# A nanobody against an Enterococcus LytTR-type domain

Let's begin with a phenylalanine. It sits on a strand of our target, an HTH LytTR-type domain-containing protein from Enterococcus, and offers a binder both an aromatic ring and a backbone to hydrogen-bond with.

The target sequence: MHINFTWVKEKAINEIDIFANPENEARLLHIEKQLQQEQELLAIDPKNNRSVKLSLNQILSFETLGHLVKVTLLDQKSYILQKRLKELTALESQNFYRINNSQILNLNCIQSFQLGEHARLEVHTQTASIYVVSRHYAKNIKEKLSCSNN

The starting nanobody: QVQLVESGGGLVQAGGSLRLACIASGRTSSLGNMAWFRQAPGKEREFVAAIQSFTGNIYYGESVKGRFTISRDNAKNTVYLQMNRLKPEDTAVYFCAAAELWYRNVPPESIYDFWGQGTQVTVSS

The two are predicted to dock like this:
Amino acid sequence: MHINFTWVKEKAINEIDIFANPENEARLLHIEKQLQQEQELLAIDPKNNRSVKLSLNQILSFETLGHLVKVTLLDQKSYILQKRLKELTALESQNFYRINNSQILNLNCIQSFQLGEHARLEVHTQTASIYVVSRHYAKNIKEKLSCSNN
Amino acid sequence: QVQLVESGGGLVQAGGSLRLACIASGRTSSLGNMAWFRQAPGKEREFVAAIQSFTGNIYYGESVKGRFTISRDNAKNTVYLQMNRLKPEDTAVYFCAAAELWYRNVPPESIYDFWGQGTQVTVSS
């Protein structure tokens, strides 16, 4: 099997186009399943100190909490992640980006934003929560939100 | 605080082209979205197109997709609507609208706080 990679900067990070002979359909359906397998994070429920597996598609944000990270879900529940925020930058492939010195936000959850003071962005999420993108990160966030939709 | 003035309307034959312009003045740096709407006599106002200032995202109404093109000239604070292959059903008053919010999908009409007076477009058969 020969595999070639073509990198297209305009392609969204969460999109992959695969071009192949139809005889590879069964093989590609198997690969599709592996690519769509949700990544999970092991976190701690602060109410009972038990480990919980969290699906990335349920996560709204990460926030620093001393040497730990607070994970907030779309249903507003919070958990503790035994990692530092800098260890989560690999999740950019899943559309999680740093928005300020203390927070990472799921950009899929952004519904709207407007300009705030001092070149910051005031972001409103699908759950009506409000986040602030600091000046340092604002350009990158605007770039990641750039797409043509209809 | 923000004023919008449309121009470029007029009479055109079916199959023709027309370009509308909307000039924004006042506190335009905070505008995150500019859009075109249209209203034919006796009908509700219909979304035509929107352009997001901060990201460049563009949206079209289904009835105009592929025929109309929205664009922006940041130096002139002007948004254009290029209308090609015009049909009699495109006859309407065209309104420019603006909002401070960037919006992920087609923005609901209710987010637009600033409106122009409108410019008439008439397409004859």

Every structure and outcome here is a model's prediction, untested by experiment. Numbering runs sequentially along each chain, without an antibody scheme. At each step, mutations were made in the nanobody and compared with the parent sequence, the best design up to that point.

## CDR2, from the strand to the tail

That phenylalanine is the target's F113. At the start, the nanobody's CDR3 ran along its strand, while CDR2 reached from there to a helix bearing K142 and L145 and into the C-terminal tail.

We began with F54D, which relative to the parent sequence was predicted to bind far worse. The binder's F54 had rested against the target's F113, L115 and K142; with aspartate, no reliable pose emerged. Presumably a small, charged group suited this greasy patch poorly, even with a lysine nearby.

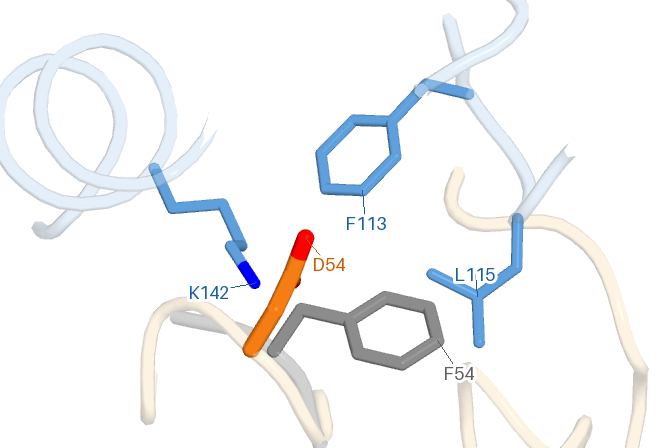
F54D laid onto the earlier pose beside F113, L115 and K142, with the old side chain gray, the new one orange and target residues blue. In every panel, a dashed line is a polar contact in that particular model; the text follows the consensus of the predictions, so the two can differ.

When it came to F54I, I58H and L101I together, predicted binding got worse. The ring at 54 was gone, and L101 in CDR3, which had leaned on the target's Q114, changed shape; I58 had made no steady contact. The variant could not be placed confidently, and blame could not be divided.

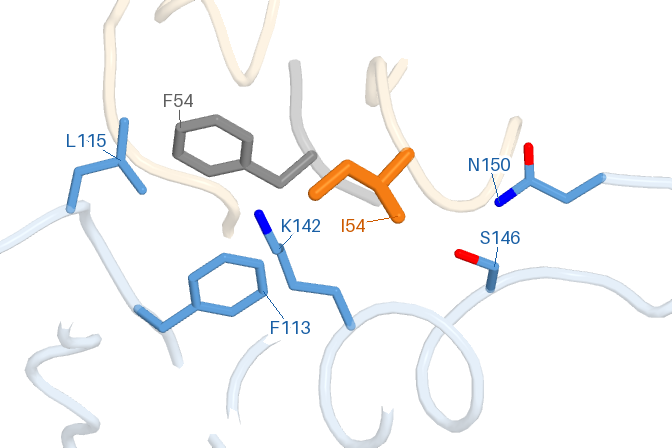
F54I with target residues F113, L115, K142, S146 and N150.

F54Y against the parent sequence was roughly a tie in predicted binding. Tyrosine kept the ring against the target's F113 and L115, although the K142 contact disappeared, as did the hydrogen bond from the binder's N57 to the C147 backbone. Phenylalanine stayed.

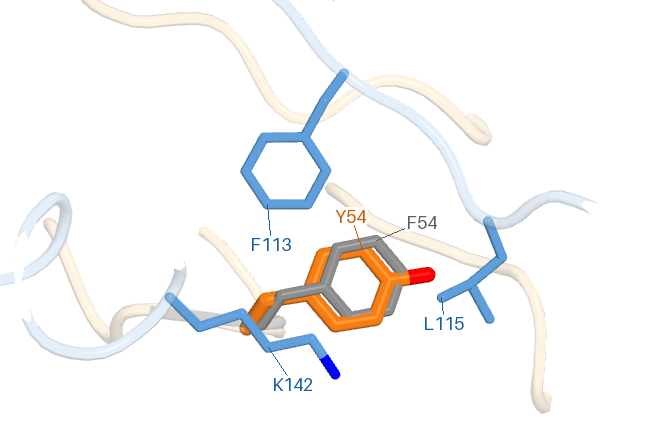
F54Y with target residues F113, L115 and K142.

The combination S30Q, N57D and Y59W amounted to a large predicted setback. The binder's S30, in CDR1, and Y59 had only grazed the target, but N57 had hydrogen-bonded to the backbone of its L145 and C147. Aspartate lacks asparagine's donor group, one possible reason no convincing pose remained.

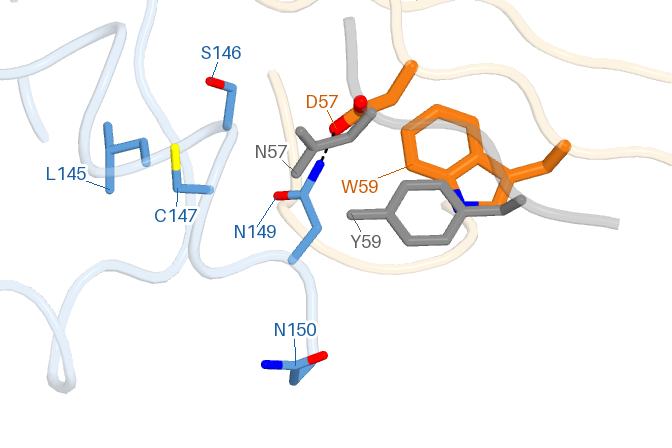
N57D and Y59W with the target's L145, S146, C147, N149 and N150.

The binder carrying S30R, F54N and Y59G was predicted to fall far short of the parent sequence. Its pose was uncertain. A polar amide had replaced the ring against the target's F113 and L115, echoing the aspartate result, though the other mutations may have contributed.

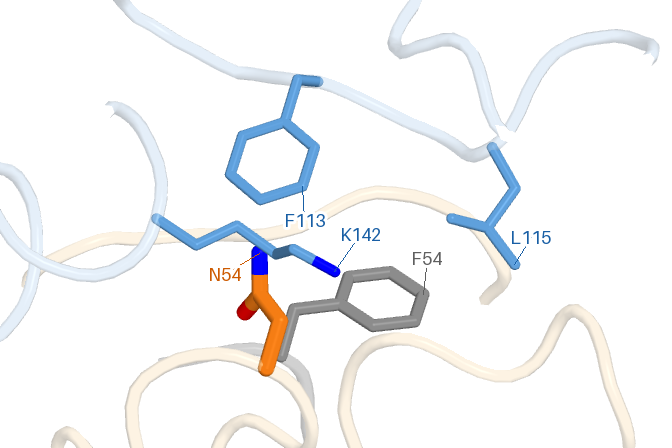
F54N laid onto the earlier pose beside the target's F113, L115 and K142.

With T55Y in place, modelled binding was far weaker. The binder's T55 had nestled against the target's K142, L145 and S146, with its backbone hydrogen-bonded to S146. Tyrosine gave no dependable pose, perhaps because the space could not take a large ring.

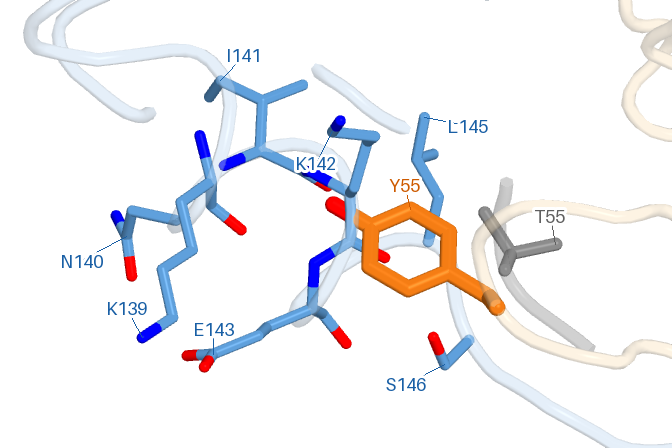
T55Y laid onto the earlier pose beside target residues including K142, L145 and S146.

## CDR3 along the strand

Relative to the parent sequence, still our starting nanobody, L101G was predicted to bind better. Leucine had lain against the target's Q114, whereas glycine only brushed F113 and Q114. The binder's F54 also lost touch with K142, and its Y103 with Q111. These contacts do not explain the gain, though leucine may have been an awkward partner for a polar surface. L101G was carried forward.

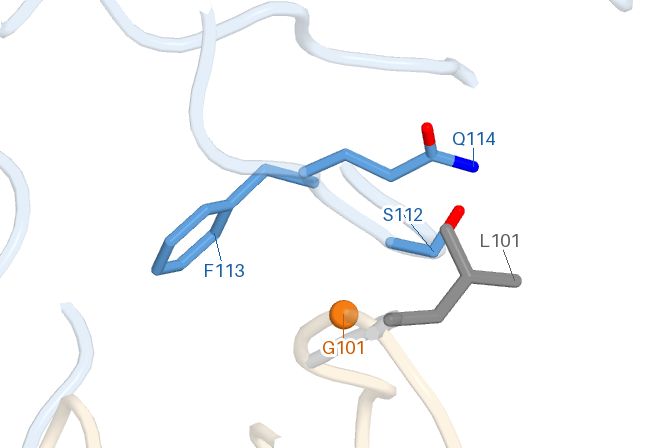
L101G with target residues S112, F113 and Q114.

As for F54Y, G101Q and P108S together, predicted binding improved. The new Q101 lay against the target's S112 and Q114 and hydrogen-bonded to both, an amide meeting polar neighbours. The binder's Y54 reached K142 as well as F113 and L115, its T55 lost a contact with F113, and position 108 remained without a steady partner. Glutamine is a plausible cause, but was not isolated. All three entered the parent sequence.

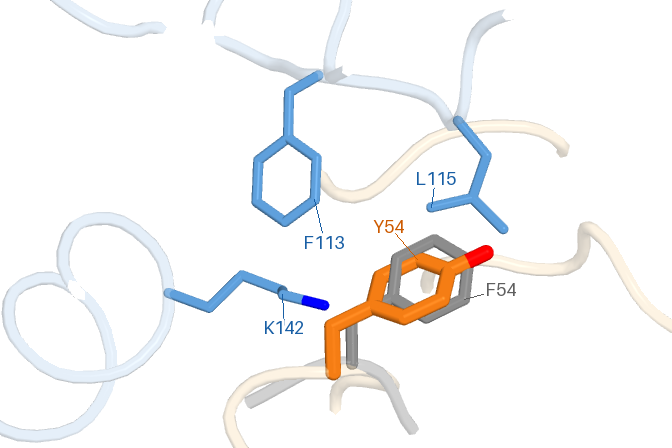
F54Y with the target's F113, L115 and K142.

## CDR2 and the helix-to-tail junction

In Y54I versus this parent sequence, the predicted advantage went to the parent. Isoleucine still met the target's F113 and L115 but lost K142, and the binder's Q101 no longer rested on S112. Since the K142 contact had been lost before without harm, I would infer that a flat ring suits this patch better than a branched chain.

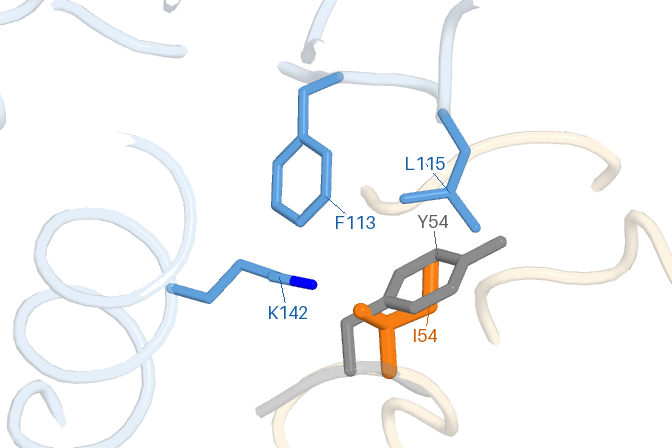
Y54I with target residues F113, L115 and K142.

The verdict on T55Q, N57A and Y59G was a large predicted setback. The binder's T55 had touched the target's L145 and S146, N57 had bonded to the L145 backbone, and Y59 had skimmed N149. With the first lengthened and the others stripped down, no trustworthy pose was found.

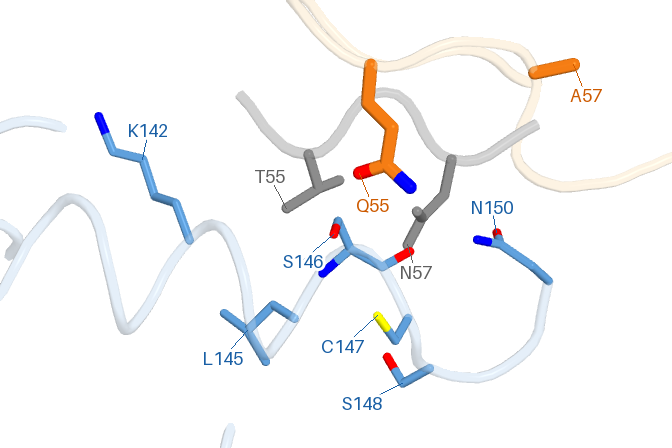
T55Q and N57A laid onto the earlier pose beside target residues including L145, S146 and C147.

The nanobody carrying only T55A was computed to underperform the parent sequence by a wide margin. Alanine removed the hydroxyl and methyl of a side chain that had sat against the target's L145 and S146, and the pose became uncertain. With both larger and smaller replacements faring badly, threonine seemed to be a close fit.

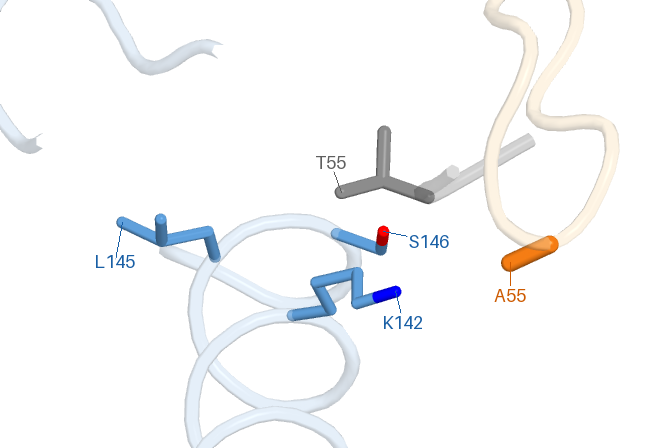
T55A with target residues K142, L145 and S146.

With N57L, I58L and R104I in place, predicted binding was far weaker. The binder's I58 had scarcely reached the target, but N57 had bonded to the L145 backbone, and R104, in CDR3, to that of L107 and I110. Hydrocarbon side chains cannot make such bonds, which may explain the lack of a credible pose.

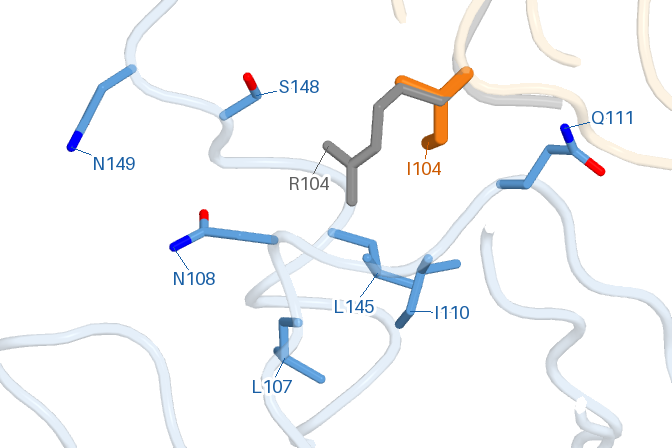
R104I with target residues including L107, N108, I110 and Q111.

Relative to the parent sequence, S53N, N57S and E100D together were predicted to bind better. Binder positions 53 and 100 had no steady contact before or after. At 57, serine hydrogen-bonded to the target's C147 backbone, where asparagine had bonded to L145. The binder's I58 gained backbone hydrogen bonds with S148 and N149, and Y59 bonded to the C147 backbone, while Y54 lost K142. The shorter serine may have let the tail settle closer, though it was not tested alone. All three were kept.

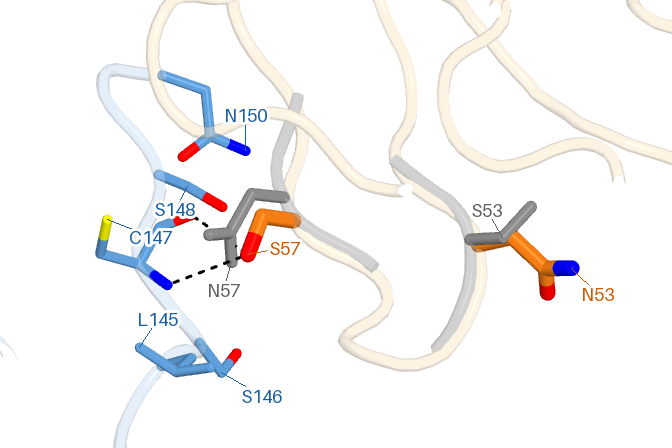
N57S and S53N with target residues including L145, S146, C147 and S148.

## Across both loops

When it came to Y54L, Y103D and R104E, predicted binding got far worse. The binder lost its rings against the target's F113 and S112, and no pose was convincing. Glutamate at 104 also put negative charge where arginine had bonded to the L107 and I110 backbone, probably a poor match for carbonyl oxygens.

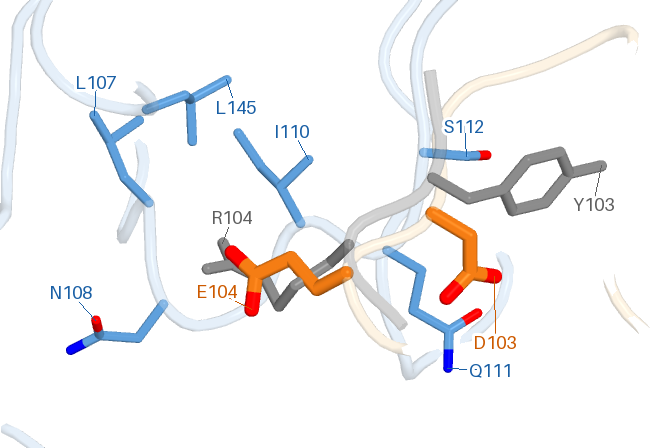
R104E and Y103D laid onto the earlier pose beside target residues including L107, I110, Q111 and S112.

Y54Q, Y59S and Y103R against the parent sequence gave the parent a large predicted advantage. Q54 kept the target's F113 but lost L115, S59 let go of C147 and N149, and R103 only grazed Q111 and S112, where tyrosine had rested on S112. The binder's T55, S57 and I58 also lost hydrogen bonds to S146, C147 and S148, suggesting a broadly loosened hold on the tail.

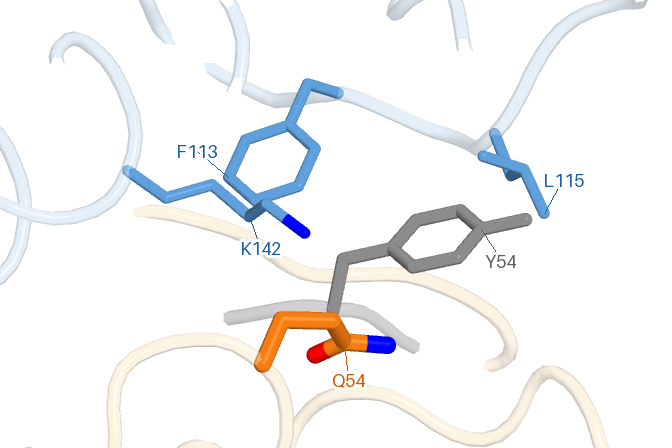
Y54Q with target residues F113, L115 and K142.

Summing up T55S, W102Y and R104F: a large predicted setback. The binder's W102 had spanned the target's S112, F113 and L145, pairing backbone to backbone with F113. Tyrosine offered a smaller ring, serine lacked T55's methyl, and phenylalanine could not replace R104's side-chain hydrogen bonds. Any of these might explain the unresolved pose.

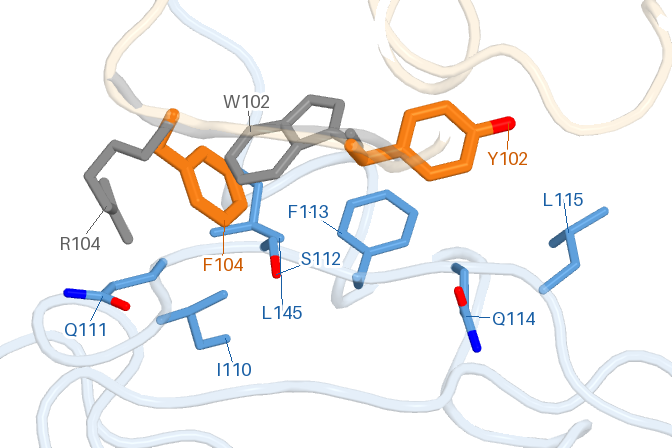
R104F and W102Y laid onto the earlier pose beside target residues including I110, Q111, F113 and L145.

## What this target wants

The best design carried S53N, F54Y, N57S, E100D, L101Q and P108S. It was predicted to bind far better than the start, with a moderately confident interface in which framework residues Y60 and K65 also hydrogen-bonded to the target's N149.

Its sequence: QVQLVESGGGLVQAGGSLRLACIASGRTSSLGNMAWFRQAPGKEREFVAAIQNYTGSIYYGESVKGRFTISRDNAKNTVYLQMNRLKPEDTAVYFCAAADQWYRNVPSESIYDFWGQGTQVTVSS

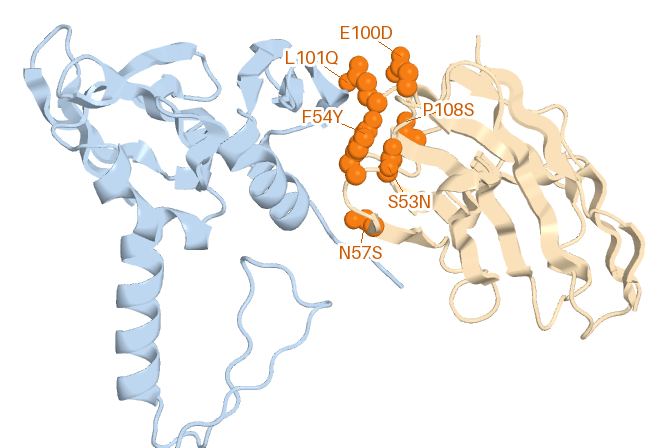
The whole final complex, target pale blue and binder pale orange, with side chains that differ from the start as orange spheres.

So what did the predictions favor? In CDR2, they favored an aromatic ring at 54 against the target's F113 and L115, and threonine at 55 against L145 and S146. Serine at 57 and tyrosine at 59 supplied hydrogen bonds to the tail's backbone, although neither was tested in isolation.

In CDR3, they favored moving away from leucine at 101, with glutamine bonding to the target's S112 and Q114 in the best design. That design retained W102 against F113 and L145, Y103 against S112, and R104 donating hydrogen bonds to the L107 and I110 backbone; these three were only ever replaced alongside other mutations.

The predictions argued against non-aromatic residues at 54, against enlarging or trimming T55, and, less directly, against removing the hydrogen-bond donors at 57 and 104.